Engineer: What is the target, and how does the starting design sit on it?

Analyst: The target is RibD, a bacterial enzyme of riboflavin biosynthesis, and the binder is a small three-helix protein. Nothing discussed here has been made or tested in a laboratory: the structures and the binding effects are all computed predictions.

Target: MSKTRIMQEALRCARQALPDCLPNPPVGSVLVKQDLIVAQGYTRAPGYYHAEADVLSQVEGTLEEYELYVILEPCSFHGRTPSCARAIVERRVGKVYVGILDPHPRNRGAGIALLEQGGIPVEVGLLADPITAWLSPYLHHEPEPFTQSRGC

Starting binder: GLSDEEKVELLKKLRKKLMKLLAKRMKKNMEDAVEDMRKEGFSEEEIEKNIEDHKYELKEKDKFFKKVPKRGLKKGELDFWIAVRKRQIRAL

Structure prediction before any mutation:
Amino acid sequence: MSKTRIMQEALRCARQALPDCLPNPPVGSVLVKQDLIVAQGYTRAPGYYHAEADVLSQVEGTLEEYELYVILEPCSFHGRTPSCARAIVERRVGKVYVGILDPHPRNRGAGIALLEQGGIPVEVGLLADPITAWLSPYLHHEPEPFTQSRGC
Amino acid sequence: GLSDEEKVELLKKLRKKLMKLLAKRMKKNMEDAVEDMRKEGFSEEEIEKNIEDHKYELKEKDKFFKKVPKRGLKKGELDFWIAVRKRQIRAL
Repeated sequence: MSKTRIMQEALRCARQALPDCLPNPPVGSVLVKQDLIVAQGYTRAPGYYHAEADVLSQVEGTLEEYELYVILEPCSFHGRTPSCARAIVERRVGKVYVGILDPHPRNRGAGIALLEQGGIPVEVGLLADPITAWLSPYLHHEPEPFTQSRGC
Repeated sequence: GLSDEEKVELLKKLRKKLMKLLAKRMKKNMEDAVEDMRKEGFSEEEIEKNIEDHKYELKEKDKFFKKVPKRGLKKGELDFWIAVRKRQIRAL
């Protein structure tokens, strides 16, 4: 599978997060070993797993031979323990592909910085335009007209 | 079955219950995060910023769940959102 097709699968997984994940953004993630998807995850209900945590919970041990694909920058925030970026570092994930940076001013770039400081190779921008188009309405703080119509 | 008015009231009750449970979960998550940050040597300033971020996120979630379009709810939307809130509550 190409890297682009793998990230497309992460984007497809994100669709499953809706609507239960709201107001958290619908994020999708896949874990790959030797170009094979071994785990898939997405943003769960509020107060529960982000996509990355959902994926990492499905595989045990260190993940040096694995690559993680995620459509949105992992959170750096100590709000769930540990943050998604810290969990990726702690699990020694071999490489991370990120679709787009989190545009939230409190998080933009901080997740990438944590991964890099932890020695995790990171590539940003894979499938960025389709991901931006699909995910942007959910990254807005107050999506005025579409909050009321999110029910389908 | 419930009337539309009864469904509106049920949805309001479910929203309040969900926010109560979520606030409790987020408070615990914040307390655990603060403990971890202290063990890792973060400054009190960094810890206070993290607490502020937790309060901000909780406030934004409360605003989200209060936005229920009264007149704008289409046929079936009450049932849909009632089901969603019930699933979210069960997850907590």

In the model, the binder's first helix lies along target loops. Its Leu22 packs on target Pro46, Arg25 hydrogen-bonds to the backbone of target Gly47, and Ala33 and Met37 rest on target His78. The second helix runs from target His78, Phe77 and Arg106, where Asn50 and Asp53 sit, to target Leu22 and Pro23, which Phe64 and Phe65 cover. On the third helix, Phe80, Trp81 and Val84 pack on target Pro19, Arg87 forms a salt bridge with target Asp20, and Gln88 hydrogen-bonds to the backbone of target Asp20 and Leu22.

Engineer: Start with Phe42Leu plus Phe65Ile. What do those two phenylalanines do, and what happens without them?

Analyst: Phe42 only grazes target His78, while Phe65 packs on target Pro23. Predicted affinity is lower for this variant, so the starting design remains the best design so far. Leu42 has no steady contact, though Ile65 stays on Pro23. Perhaps aliphatic side chains cover these surfaces less well than flat aromatic ones.

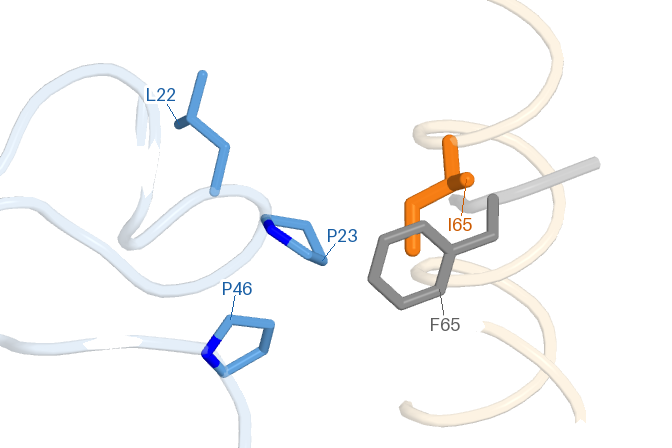
Close-up of Phe65Ile near target Leu22, Pro23 and Pro46, with the old side chain in gray, the new one in orange and target residues in blue. In every panel, a dashed line is a polar contact in that particular model; the text counts only contacts that most of the models share.

Engineer: Now Glu60Tyr, again with Phe65Ile. Does an aromatic at 60 find anything to hold?

Analyst: Glu60 has no steady contact to lose, and Phe65 is the residue on target Pro23. The variant scores below the best design so far, which is kept. Tyr60 does pack on target His140, and Ile65 still reaches Pro23. Elsewhere, Glu57 gains a hydrogen bond to target His104 and Leu92 packs on target Pro46, but Asn50 no longer packs on target His78. These contacts don't clearly explain the loss.

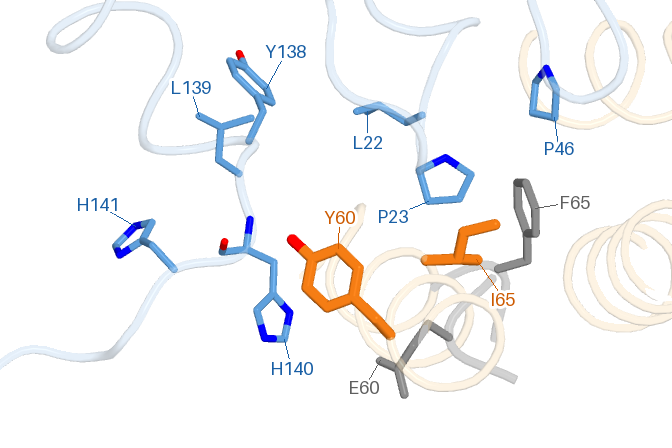
Close-up of Glu60Tyr and Phe65Ile, with target Leu22, Pro23, Pro46, Tyr138, Leu139, His140 and His141.

Engineer: What about Ala33Glu with Phe64Leu?

Analyst: Ala33 is a small contact on target His78, and Phe64 spans target Leu22 and Pro23. Together the replacements are predicted to impair binding, and the starting design still leads. Glu33 packs on target Gly79 and hydrogen-bonds to its backbone, and Asp36 gains a salt bridge with target Arg80. Yet Leu64 keeps only Pro23, Asn50 loses its contacts with His78, and Asp53 comes off target Phe77. A likely reason is size: a long glutamate where a small alanine fits may disturb its neighbors.

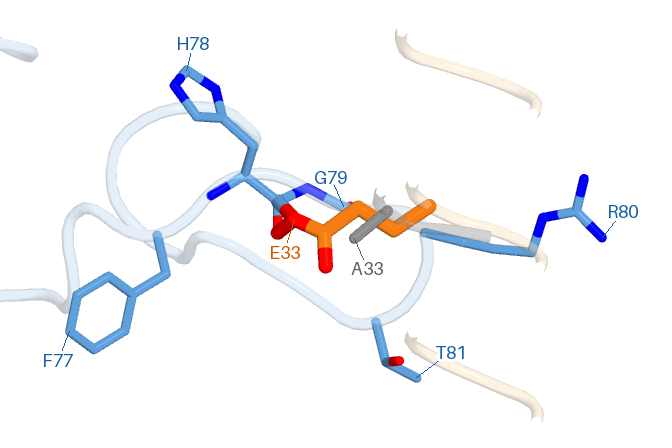
Close-up of Ala33Glu beside target Phe77, His78, Gly79, Arg80 and Thr81.

Engineer: Next, Arg25Tyr and Lys61Ser. One swaps charge for an aromatic ring, the other shortens a long side chain.

Analyst: Arg25 hydrogen-bonds to the backbone of target Gly47; Lys61 packs on target Pro23 and hydrogen-bonds to target Asn24. The result is a large predicted loss, and the best design so far is unchanged. Tyr25 packs on Gly47 without the hydrogen bond, and Ser61 hardly meets Pro23. New contacts from Asn29 to target Gly79 and Arg80, and from Glu57 to target Arg150, don't make up for it. Serine is probably too short to do lysine's work, though the pair can't show which replacement matters more.

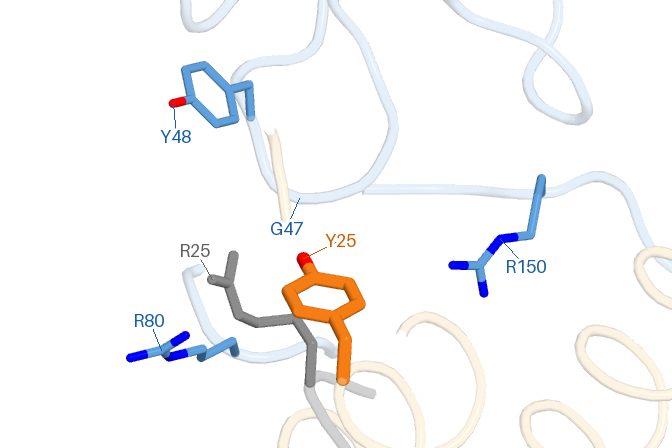
Close-up of Arg25Tyr with target Gly47, Tyr48, Arg80 and Arg150.

Engineer: Phe65Ile comes back, this time with Arg87Gly. What is at stake?

Analyst: Phe65's packing on target Pro23, and Arg87's salt bridge with target Asp20. This variant is predicted to bind much worse, so it is set aside. The model doesn't place it reliably, which leaves no new contacts to read. Glycine has no side chain to pair with Asp20, a plausible part of the loss.

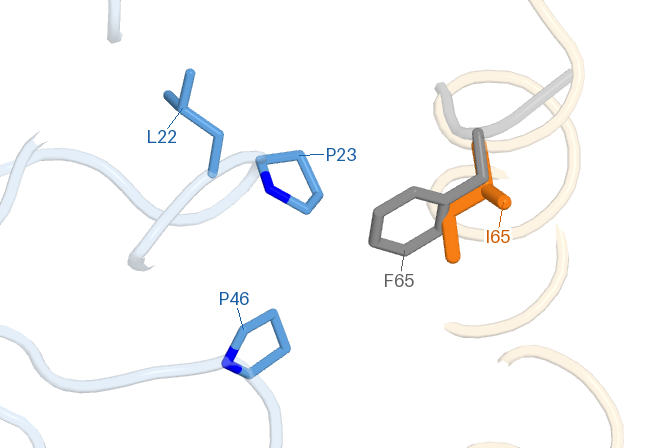
Close-up of Phe65Ile, the variant laid onto the earlier design's pose, with target Leu22, Pro23 and Pro46.

Engineer: Then Tyr56Glu with Glu77Asn, two positions that seem quiet.

Analyst: They are: Tyr56 just brushes target His104 and Arg106, and Glu77 has no steady contact. Predicted affinity is higher, and this variant becomes the best design so far. Neither new residue touches the target steadily, but the whole pose shifts. Glu40 now hydrogen-bonds to target His78, while His54 packs on target Arg80 and Glu57 forms a salt bridge with it. In exchange, Asp53 leaves target Phe77, Lys61 loses Asn24 and Trp81 loses Pro19. The gain may come from the shifted pose, but the contacts don't say which replacement drives it.

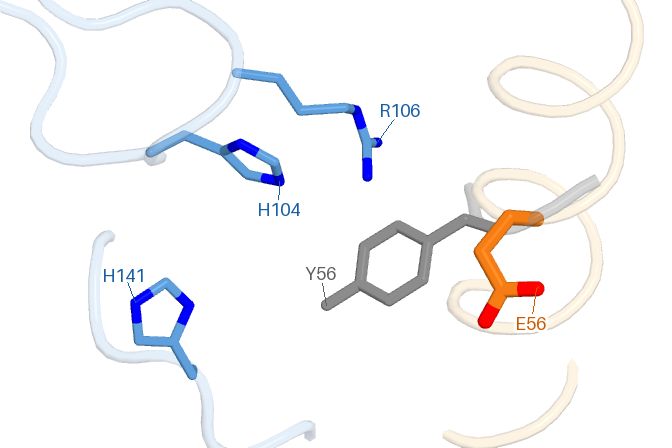
Close-up of Tyr56Glu with target His104, Arg106 and His141.

Engineer: On that new background, Arg71Asn and Gln88Asp?

Analyst: Arg71 lightly touches target Glu144. Gln88 does more, with hydrogen bonds to the backbone of target Asp20 and Leu22 and packing on target Pro46. The variant scores far below its parent, which stays in front. Its placement is too uncertain to give contacts. One possible reason is that a charged side chain at 88 can't replace neutral glutamine's hydrogen bonds.

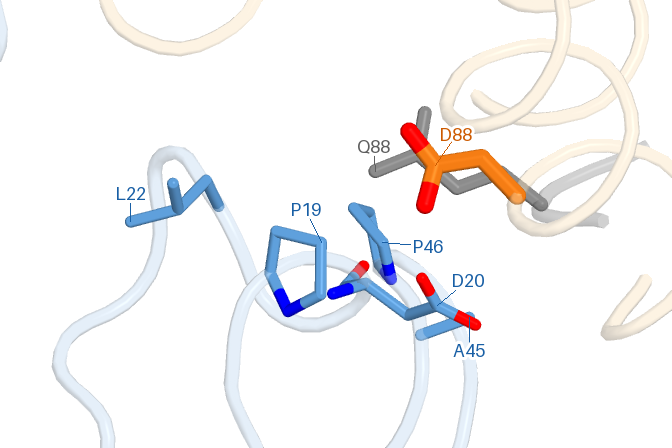
Close-up of Gln88Asp, the variant laid onto the earlier design's pose, with target Pro19, Asp20, Leu22, Ala45 and Pro46.

Engineer: Consider Lys67Met with Arg71Lys, which keeps the charge at 71 but removes it at 67.

Analyst: Lys67 packs on target Pro143, and Arg71 is still only lightly in touch with target Glu144. There is a predicted loss, and the best design so far holds. Neither Met67 nor Lys71 makes steady contact. Lys61 regains its hydrogen bond to target Asn24, but His54 loses its hold on target His78 and Arg80. The lost contacts fit the result, without separating the two replacements.

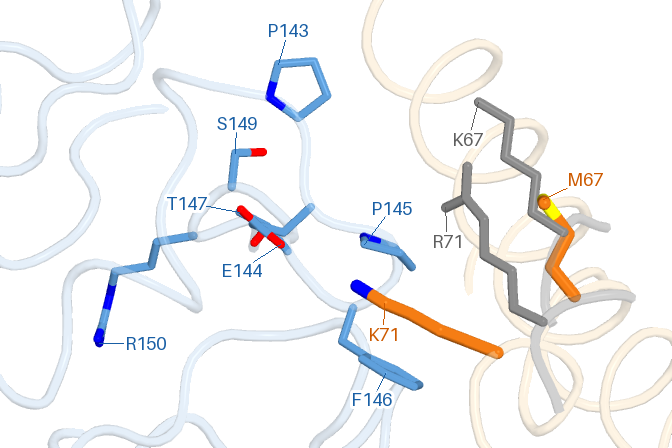
Close-up of Arg71Lys and Lys67Met with target Pro143, Glu144, Pro145, Phe146, Thr147, Ser149 and Arg150.

Engineer: Glu40Arg reverses a charge, and Arg71Tyr comes with it. Does the reversal cost anything?

Analyst: Glu40 has a hydrogen bond to target His78 and a salt bridge with target Arg86. Predicted affinity is about the same, so the parent is retained. Arg40 pairs with target Glu90 instead, and Tyr71 packs on target Pro143. Arg25 and Phe42 gain packing on target Tyr48 and Arg86, while His54 and Glu57 lose contacts around Arg80. Swapping one opposite-charge partner for another may be why the balance barely moves.

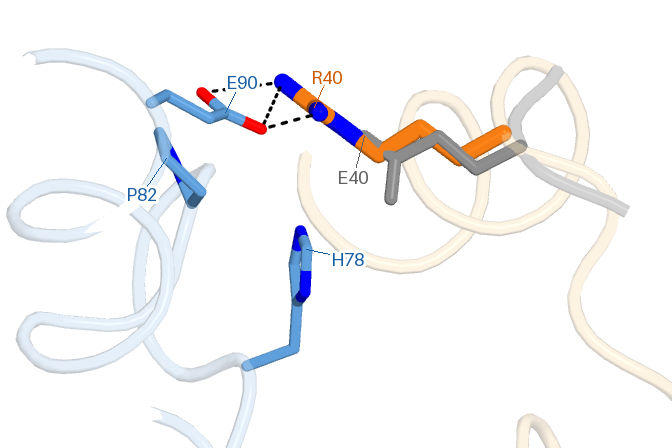
Close-up of Glu40Arg, the old binder laid onto the new pose, with target His78, Pro82 and Glu90.

Engineer: Leu22Phe and His54Arg, both in the binder?

Analyst: Yes. The binder's Leu22 packs on target Pro46; His54 hydrogen-bonds to the backbone of target His78 and packs on Gly79 and Arg80. The variant is predicted to bind far worse and isn't carried forward. Phe22 still packs on Pro46, but Arg54 touches only target Phe77. A positive side chain is probably unwelcome beside target Arg80.

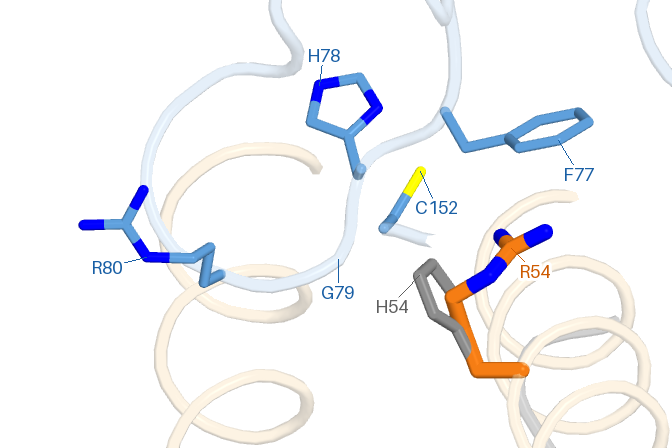
Close-up of His54Arg with target Phe77, His78, Gly79, Arg80 and Cys152.

Engineer: Arg71Val with Phe80Arg: one position loses its charge, the other gains one.

Analyst: Arg71 grazes target Glu144, and the binder's Phe80 packs on target Pro19. The variant scores level with the best design so far, which stays in place. Val71 packs on target Pro143 and Glu144, whereas Arg80 scarcely meets Pro19. Phe64 also gains target His141 and Glu142, and Val68 gains Pro143. The new packing may offset what is lost at Pro19.

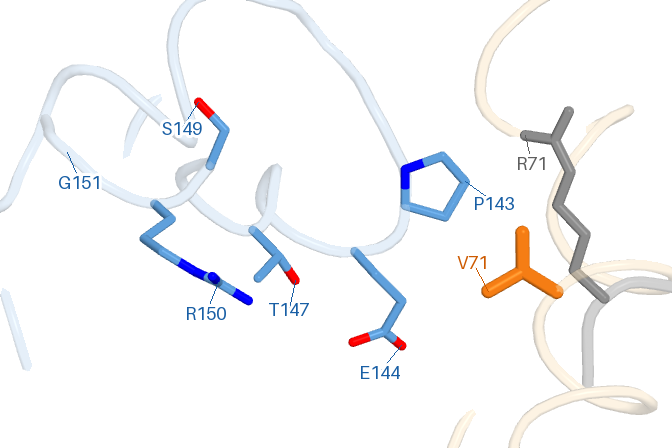
Close-up of Arg71Val with target Pro143, Glu144, Thr147, Ser149, Arg150 and Gly151.

Engineer: And Asn50Phe with Phe65Tyr?

Analyst: Asn50 hydrogen-bonds to the backbone of target His78, and Phe65 packs on target Pro23. A large drop in predicted affinity follows, and the parent is kept. The variant has no trustworthy placement, so its contacts stay unknown. Phenylalanine's side chain can't form asparagine's hydrogen bond, which may contribute.

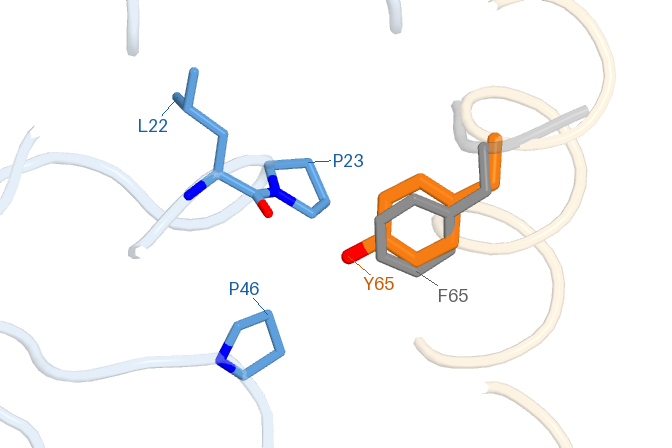
Close-up of Phe65Tyr, the variant laid onto the earlier design's pose, with target Leu22, Pro23 and Pro46.

Engineer: Two glutamates now, Arg71Glu and Leu92Glu. What do they replace?

Analyst: Arg71 has its light touch on target Glu144, and Leu92 packs on target Gly47. The pair is predicted to improve binding and takes over as the best design so far. Glu71 packs on target Phe146. Glu92 keeps its packing on Gly47 and adds a hydrogen bond to that residue's backbone, while Gln88 gains packing on target Asp20. The polar side chain at 92 offers a bond leucine can't make, though the share owed to each glutamate is unknown.

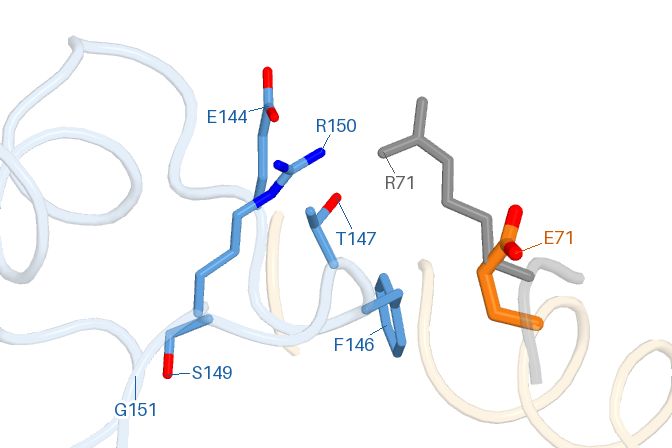
Close-up of Arg71Glu with target Glu144, Phe146, Thr147, Ser149, Arg150 and Gly151.

Engineer: From there, Lys67Phe and Arg87Phe?

Analyst: Lys67 has no steady contact in this design, while Arg87 packs on target Asp20 and forms a salt bridge with it. Predicted affinity is much lower, and the two-glutamate design keeps its place. No dependable pose emerges. Phenylalanine carries no charge to pair with Asp20, a likely cost.

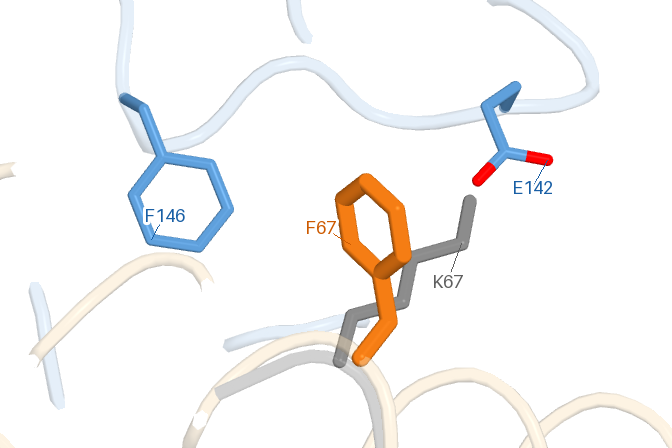
Close-up of Lys67Phe, the variant laid onto the earlier design's pose, with target Glu142 and Phe146.

Engineer: Lys67Ile with Gln88Lys, then. Could a positive charge at 88 suit target Asp20?

Analyst: Gln88 already packs on Asp20 and Pro46 and hydrogen-bonds to the backbone of Asp20 and Leu22; Lys67 remains without steady contact. The variant is predicted to bind far worse, so nothing changes in the lead. Its pose is unreliable too. Opposite charge alone evidently doesn't rescue the pair, perhaps because lysine doesn't reproduce glutamine's hydrogen bonds.

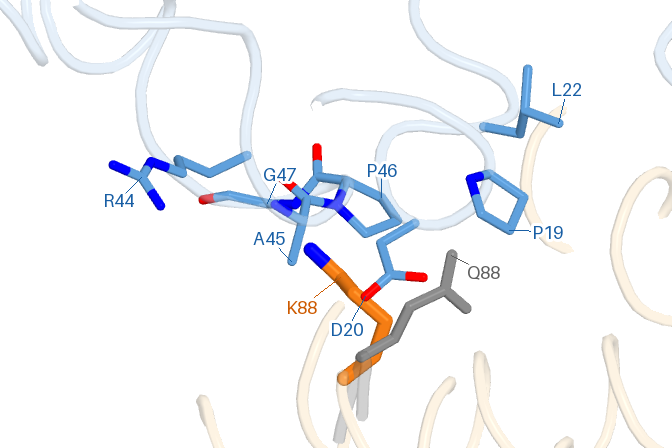
Close-up of Gln88Lys, the variant laid onto the earlier design's pose, with target Pro19, Asp20, Leu22, Arg44, Ala45, Pro46 and Gly47.

Engineer: Phe42Met and Arg87Leu?

Analyst: Phe42 now packs on target His78, and Arg87 holds target Asp20. Again there is a large predicted loss, and the best design so far stands. The model gives no firm placement. Leucine, being uncharged, can't keep the salt bridge, which probably matters.

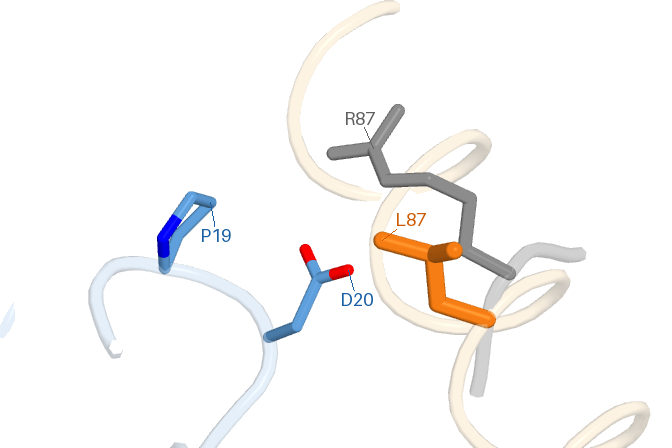
Close-up of Arg87Leu, the variant laid onto the earlier design's pose, with target Pro19 and Asp20.

Engineer: Which design finishes as the best?

Analyst: The one carrying Tyr56Glu, Glu77Asn, Arg71Glu and Leu92Glu. It is predicted to bind far better than the starting design.

Final binder: GLSDEEKVELLKKLRKKLMKLLAKRMKKNMEDAVEDMRKEGFSEEEIEKNIEDHKEELKEKDKFFKKVPKEGLKKGNLDFWIAVRKRQIRAE

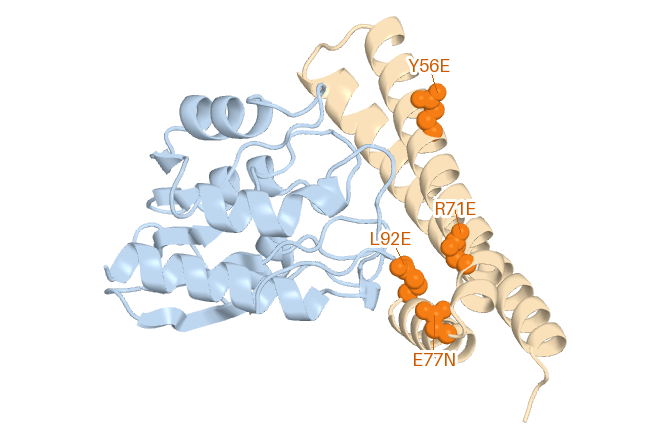
The whole final complex, with the target in pale blue, the binder in pale orange and the side chains that differ from the start as orange spheres.

Engineer: So what does this target want from a binder?

Analyst: The predictions favor three kinds of contact. Around target Pro19, Pro23, Pro46 and Phe146 they favor nonpolar cover, supplied by the binder's Leu22, Phe64, Phe65, Val68, Phe80, Trp81 and Val84. Phe65 looks worth keeping, since every variant that changes it scores lower, though always alongside another replacement. Phe80 seems more forgiving, as Arg80 comes out level with Val71 beside it.

Target Asp20 calls for a positive side chain. Glycine, phenylalanine and leucine at 87 all lose that charge, and all appear in heavily losing pairs. Next to it, neutral Gln88 is favored over either aspartate or lysine, with the same caution about partners.

Around target His78, Arg80, Arg86 and Arg106, the favored side chains are acidic or hydrogen-bonding: Glu40, Asp53, His54 and Glu57. Small Ala33 also fits there. At target Gly47, Arg25 and Glu92 both reach the backbone.

As for what to avoid, the predictions disfavor adding positive charge near Arg80, shortening Lys61, or putting a greasy side chain at 67, though each was tried only in pairs. Position 71 is less settled: glutamate belongs to a winning pair, tyrosine and valine to level ones, and lysine and asparagine to losing ones. One weak spot remains in the final model, where the binder's Glu60 sits close to target Glu142, like charge facing like.